Designing a minibinder against a nucleoid occlusion protein

The target is a nucleoid occlusion protein from Alphaproteobacteria, or possibly one domain of it.

Target sequence: MSKSSSRAASAHTLTERPVASLKPAARNARTHSRKQIRQIAASIERFGFVNPVLVSDAGEIVAGHGRVEAARHLGLERVPTLTLSHLSAADLRAYVLADNKLALNAG

Starting binder, a 66-residue design with three helices: SEEEEFREFVEEQAKILFKIFLLFNDKEVKELKKQFIEFIKKIPPSEADRKTLERALELVKEKRSQ

The predicted pose of the binder on its target:
Amino acid sequence: MSKSSSRAASAHTLTERPVASLKPAARNARTHSRKQIRQIAASIERFGFVNPVLVSDAGEIVAGHGRVEAARHLGLERVPTLTLSHLSAADLRAYVLADNKLALNAG
Amino acid sequence: SEEEEFREFVEEQAKILFKIFLLFNDKEVKELKKQFIEFIKKIPPSEADRKTLERALELVKEKRSQ
Repeated sequence: MSKSSSRAASAHTLTERPVASLKPAARNARTHSRKQIRQIAASIERFGFVNPVLVSDAGEIVAGHGRVEAARHLGLERVPTLTLSHLSAADLRAYVLADNKLALNAG
Repeated sequence: SEEEEFREFVEEQAKILFKIFLLFNDKEVKELKKQFIEFIKKIPPSEADRKTLERALELVKEKRSQ
């Protein structure tokens, strides 16, 4: 087994968090229109909430801002989250930029 | 068509999963896949949730093997 048990053994666990506890990133470079949020919500209702919201240890949203807003639109109290406690700030920033380019619908 | 919309949604989910998995090594990815599947079972799962996750994971695997 690897040397660092905090990273290798079970570093990341999916858990539900209250939507109200999630904080938008202070440097969120992208906002979503109301139309986009409704499209996201419709997709979640039809096809499921498959990818967790990525969060920091403090509950700040690293990726998934649109899905969190869609969850609020749907009236969901809790959403699946994945806490990324092992990543550097640079890695998290790079991931946020890549995630902000993804559309919720392929069309 | 709904079948085409589902396929497009699955492809988008696979792109997201691929990017998430790049943050982890292969052993961590294996564990995360198990946790994702277990998590879906805890929420009242629709068949669509399960199909979407499984198909997206298959696409990620194909991409990594090329």

The site spans helices, strands and loops of the target. At one end, Arg46 and Phe47 lead into a loop carrying Val50, Asn51 and Pro52. Further along lies a largely hydrophobic surface that includes Leu14, Leu54, Pro80, Leu82, Leu84 and Tyr95, bordered by His12 and His86. The binder's first helix runs from the target's Arg46 past Asn51 to Tyr95, its second covers Leu14 and Leu82, and its third sits by Phe47 and Val50.

All structures and outcomes here are computed, with each verdict coming from a model of the interface and none from an experiment. Each candidate is made from, and compared with, the current lead, which at first is the starting binder.

1. Thr52→Asp, in the binder's third helix, is predicted to bind more weakly. The threonine donates a hydrogen bond to the backbone of the target's Phe47 and packs against Val50. The candidate has no reliable pose, so its contacts cannot be read, but a carboxylate cannot normally donate that bond and is probably a poor neighbor for valine.

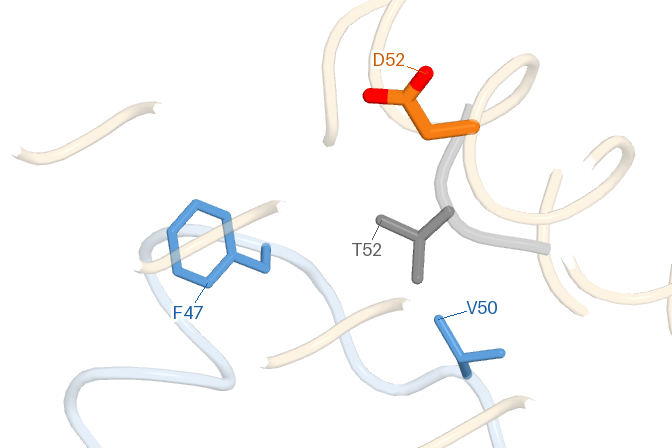
Thr52→Asp overlaid on the earlier design's pose near target Phe47 and Val50, with the old side chain gray, the new one orange and target residues blue. Here and below, any dashes link polar atoms that lie close in one sampled model; the text follows the consensus of the predictions, so the two can differ.

2. With Leu32→Lys in the second helix, the binder is predicted to bind more weakly. Leucine rests on the target's Leu82, while the lysine version cannot be placed with confidence. The likely cost is putting a charge where two hydrophobic side chains meet.

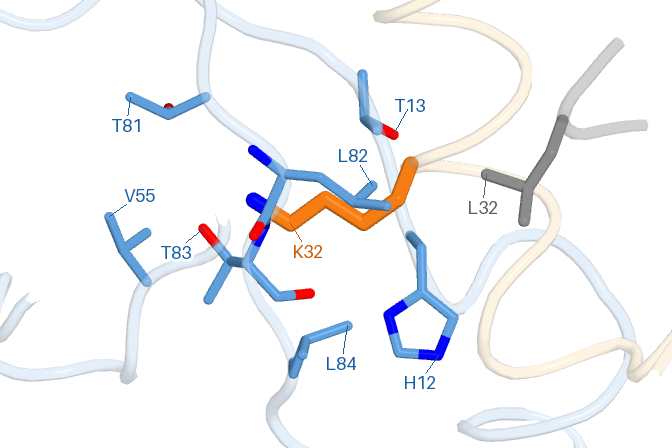
Leu32→Lys overlaid on the earlier design's pose, with target residues including His12, Leu82 and Leu84.

3. The pair Lys19→Ser/Gln35→Thr gives a candidate predicted to bind more weakly. Binder Lys19, in the first helix, lies against the target's Ala98 and Leu102 and hydrogen-bonds to the Ala98 backbone. Binder Gln35, in the second, bonds to the backbone of target Leu14. Both replacements are shorter and may fall short of these partners, but the pose is uncertain and neither change can be blamed alone.

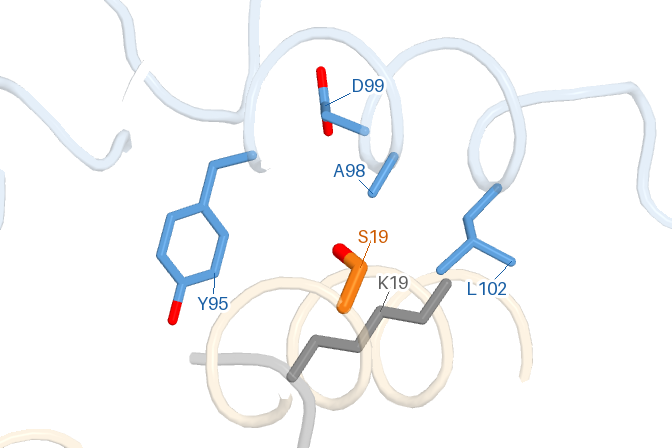
Lys19→Ser beside target Tyr95, Ala98, Asp99 and Leu102.

4. Glu8→Asn, in the first helix, leaves predicted binding about where it was. The glutamate has no persistent contact with the target, which fits the indifference, although the model is unsure how this candidate docks. The change is not kept.

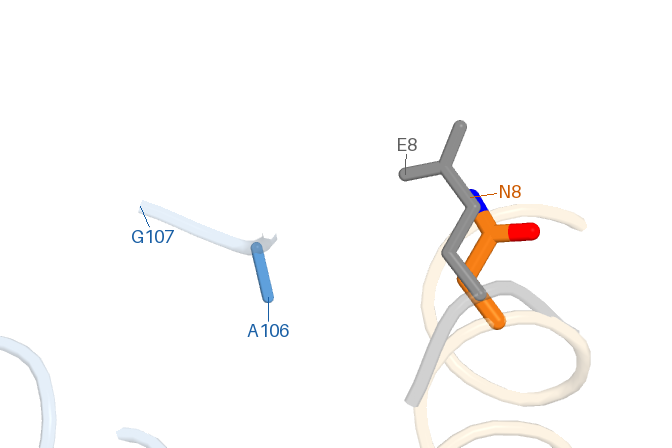
Glu8→Asn with target Ala106 and Gly107.

5. A candidate carrying only Lys19→Leu is predicted to bind more weakly. Leucine could in principle pack on the target's Ala98 and Leu102, but its side chain cannot make lysine's hydrogen bond to the backbone. No dependable pose emerges, so it remains an inference that the long reach and charged tip matter in this design.

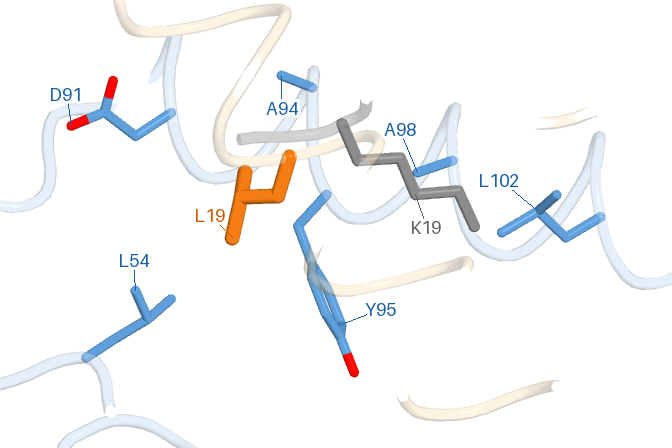
Lys19→Leu among target residues including Tyr95, Ala98 and Leu102.

6. Leu32→Ile makes no appreciable difference to predicted binding, and the current lead stays. Isoleucine has the same size and hydrophobic character as leucine, so it could plausibly cover the target's Leu82 too, though the pose is too uncertain to confirm it.

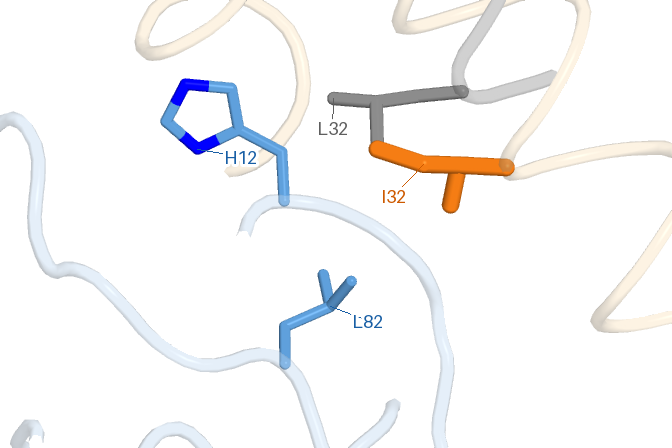
Leu32→Ile next to target His12 and Leu82.

7. Phe24→Glu, in the loop after the first helix, is predicted to bind more weakly. The ring packs against the target's His12, Leu84 and His86. The candidate has no trustworthy placement, but glutamate presumably gives up that broad, flat contact and brings a charge up to the leucine.

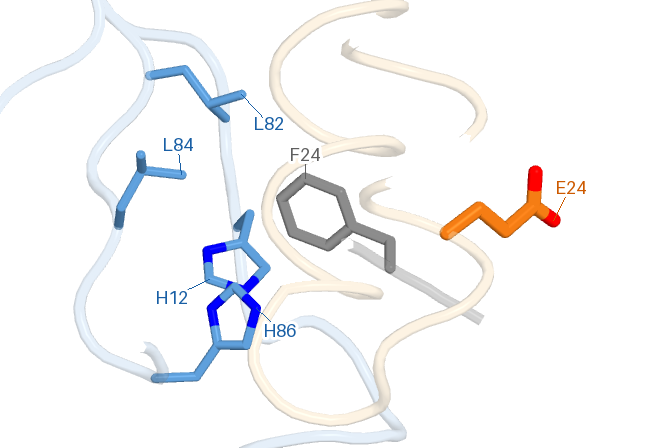
Phe24→Glu overlaid on the earlier design's pose, with target His12, Leu82, Leu84 and His86.

8. After Leu32→Asp, the binder is predicted to bind more weakly. Again there is no settled pose to compare with leucine's packing on target Leu82. Since charges of both signs lose ground here while isoleucine is tolerated, the position appears to need a hydrophobic side chain.

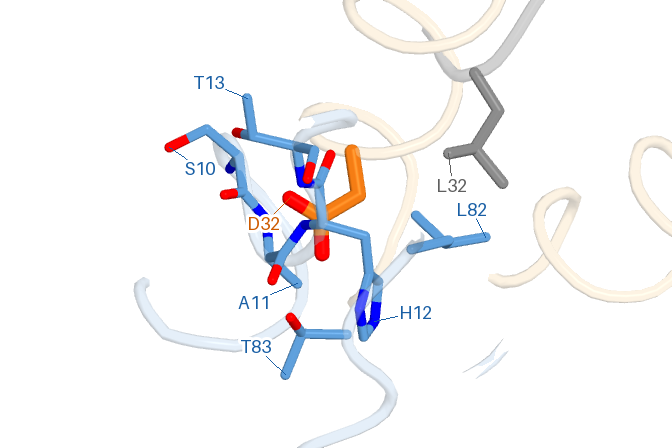
Leu32→Asp overlaid on the earlier design's pose, with target residues including His12, Thr13 and Leu82.

9. Glu12→Met/Leu53→Val, in the first and third helices, is predicted to bind about as tightly as the current lead. Methionine just grazes the target's Ala106, where glutamate had no steady partner, and the shorter valine gives up leucine's packing on target Val50. Binder Leu17 also loses its packing on Asn51, and binder Asp49 its hydrogen bond to the Gly48 backbone. Those contacts may be dispensable, or their loss may be offset. The pair is not carried forward.

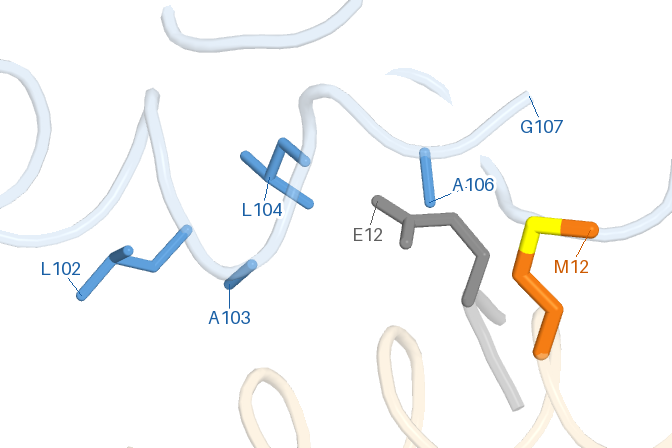
Glu12→Met near target residues including Leu102 and Ala106.

10. Lys27→Glu, in the second helix, is predicted to bind more tightly and becomes the current lead. The contacts do not explain this: neither side chain steadily touches the target, and binder Leu17, Asp49 and Leu53 lose the same interactions as in the previous candidate. The target sequence is rich in basic residues, so a more negative binder may benefit at long range, but that is conjecture.

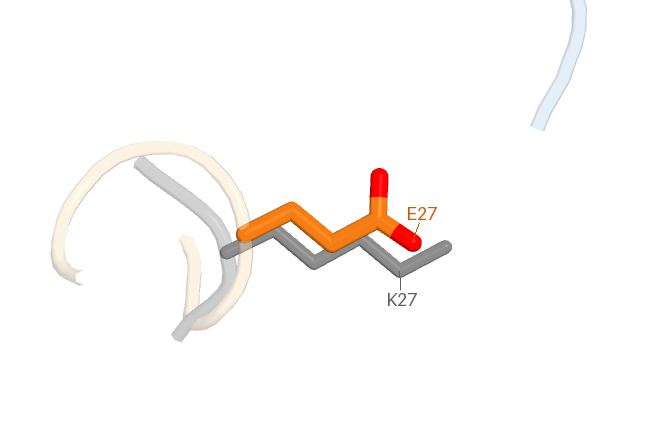
Lys27→Glu, with no target residue close enough to be drawn.

11. With Ile20→Thr/Glu28→Gln, the candidate is predicted to bind more tightly, and both changes enter the current lead. In the first helix, isoleucine packs on the target's Leu54 and Tyr95, whereas the smaller threonine keeps only Leu54. In the second, glutamate packs on target His12, whereas glutamine only brushes His12 and His86. The contacts thin out, so they offer no clear reason for the gain, and neither change can take the credit alone.

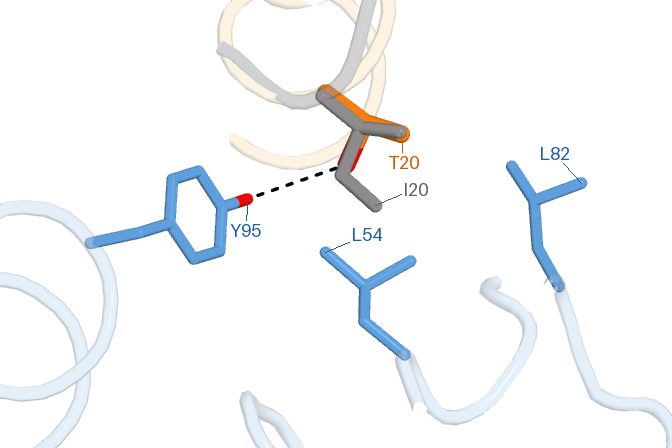
Ile20→Thr with target Leu54, Leu82 and Tyr95.

12. Gln13→Phe/Lys19→Glu, both in the first helix, is predicted to bind much more weakly, and no convincing pose is found. Binder Gln13 packs on the target's Val50 and hydrogen-bonds with Asn51, including a backbone bond. Phenylalanine is bulkier and has no polar group to replace the amide. Binder Lys19 by now only skims target Leu102, which makes the loss of Gln13 a tempting explanation. However, an earlier change at position 19 was costly by itself, so the charge reversal may contribute as well.

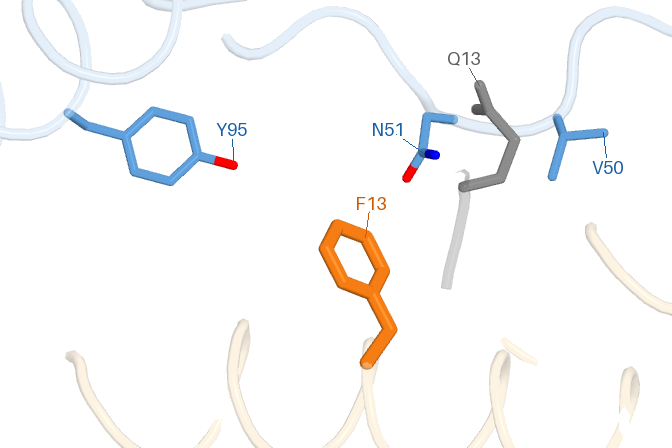
Gln13→Phe overlaid on the earlier design's pose, with target Val50, Asn51 and Tyr95.

13. Asp49→Tyr, in the third helix, is predicted to bind much more tightly and takes over as the current lead. The aspartate makes only glancing contact with the target's Phe49 and Val50, while tyrosine packs against Val50. The gain could come from that packing, from removing a carboxylate beside a hydrophobic patch, or from both.

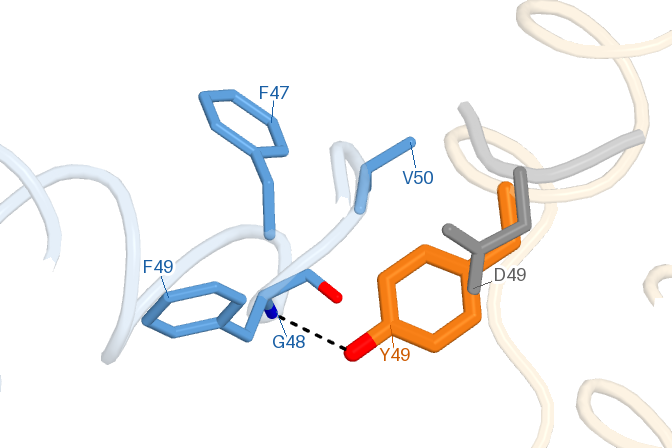
Asp49→Tyr beside target Phe47, Gly48, Phe49 and Val50.

14. The double charge reversal Glu5→Lys/Glu12→Lys, in the first helix, is predicted to bind more weakly. Binder Glu5 forms a salt bridge with the target's Arg46, but lysine barely reaches Arg46 and Phe47, and binder Glu2 picks up a bridge to the arginine instead. Position 12 has no steady contact before or after. Facing arginine with a like charge is the obvious suspect, though the second lysine could also count against a basic target.

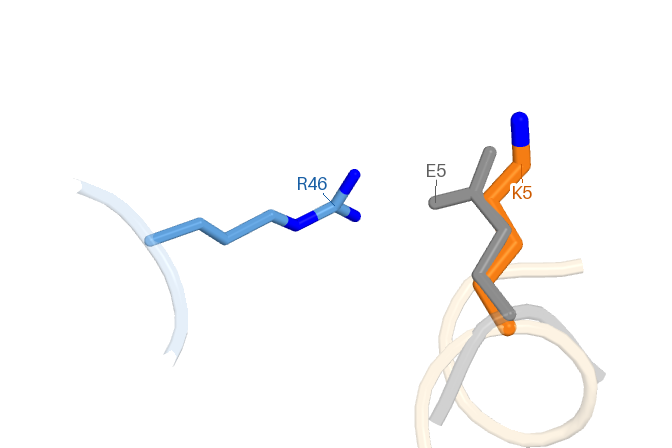
Glu5→Lys facing target Arg46.

15. Glu5→Gln leaves predicted binding essentially unchanged and is not adopted. The salt bridge to the target's Arg46 becomes a hydrogen bond. A neutral acceptor thus seems to serve about as well as a negative charge.

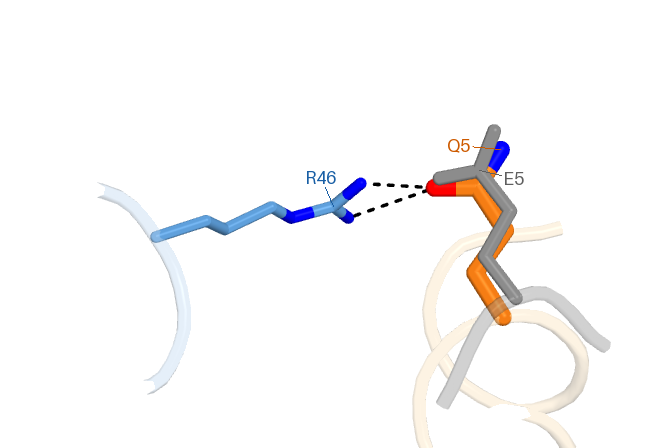
Glu5→Gln facing target Arg46.

16. Phe39→Tyr/Tyr49→Ala is predicted to bind about as tightly as the current lead, which stays in place. In the second helix, tyrosine packs on the target's Leu14, Glu16 and Pro80, just as phenylalanine does. Alanine at binder position 49 keeps only a light touch on target Val50. Unless Tyr39 is compensating, this suggests that the earlier gain at position 49 owes more to losing aspartate than to adding a ring.

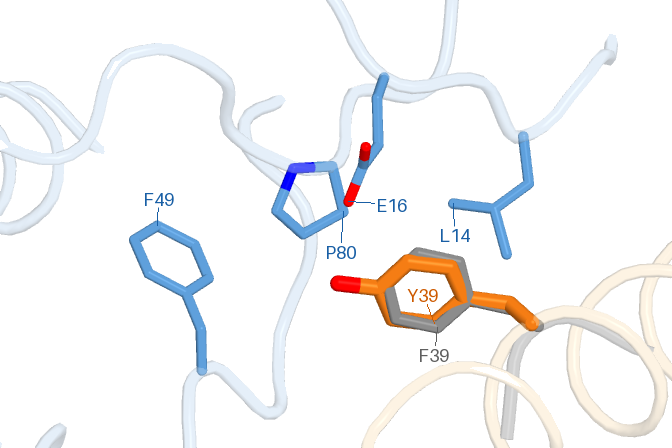
Phe39→Tyr with target Leu14, Glu16, Phe49 and Pro80.

The best design is candidate 13, which carries Ile20→Thr/Lys27→Glu/Glu28→Gln/Asp49→Tyr. It is predicted to bind much more tightly than the starting binder, and its interface is modelled with confidence.

Final sequence: SEEEEFREFVEEQAKILFKTFLLFNDEQVKELKKQFIEFIKKIPPSEAYRKTLERALELVKEKRSQ

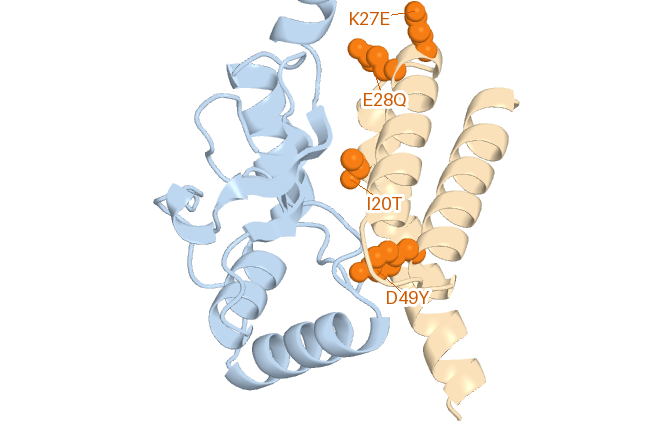
The final complex, with the target pale blue, the binder pale orange and the side chains that differ from the start as orange spheres.

Against this target, the predictions favor hydrophobic cover for its exposed nonpolar residues. That means leucine or isoleucine at binder position 32 over target Leu82, and a ring at 24 against His12, Leu84 and His86. Next to target Val50, they favor threonine at 52 and an uncharged residue at 49, with tyrosine the best supported. Binder Phe6 and Phe9 on target Phe47, Leu23 on Leu87 and Tyr95, and Phe36 and Phe39 on Leu14 complete the modelled packing, although only position 39 was varied.

Among the polar contacts, the predictions favor glutamate or glutamine at binder position 5 opposite target Arg46. They also support keeping Lys19, along with Gln13 at target Asn51 and Gln35 at the Leu14 backbone, though those glutamines were only changed in pairs. Binder Glu27 and the Thr20/Gln28 pair are favored for reasons the contacts leave open. The things to avoid are either charge at position 32, an acid at 24, 49 or 52, and probably a positive charge facing the target's Arg46.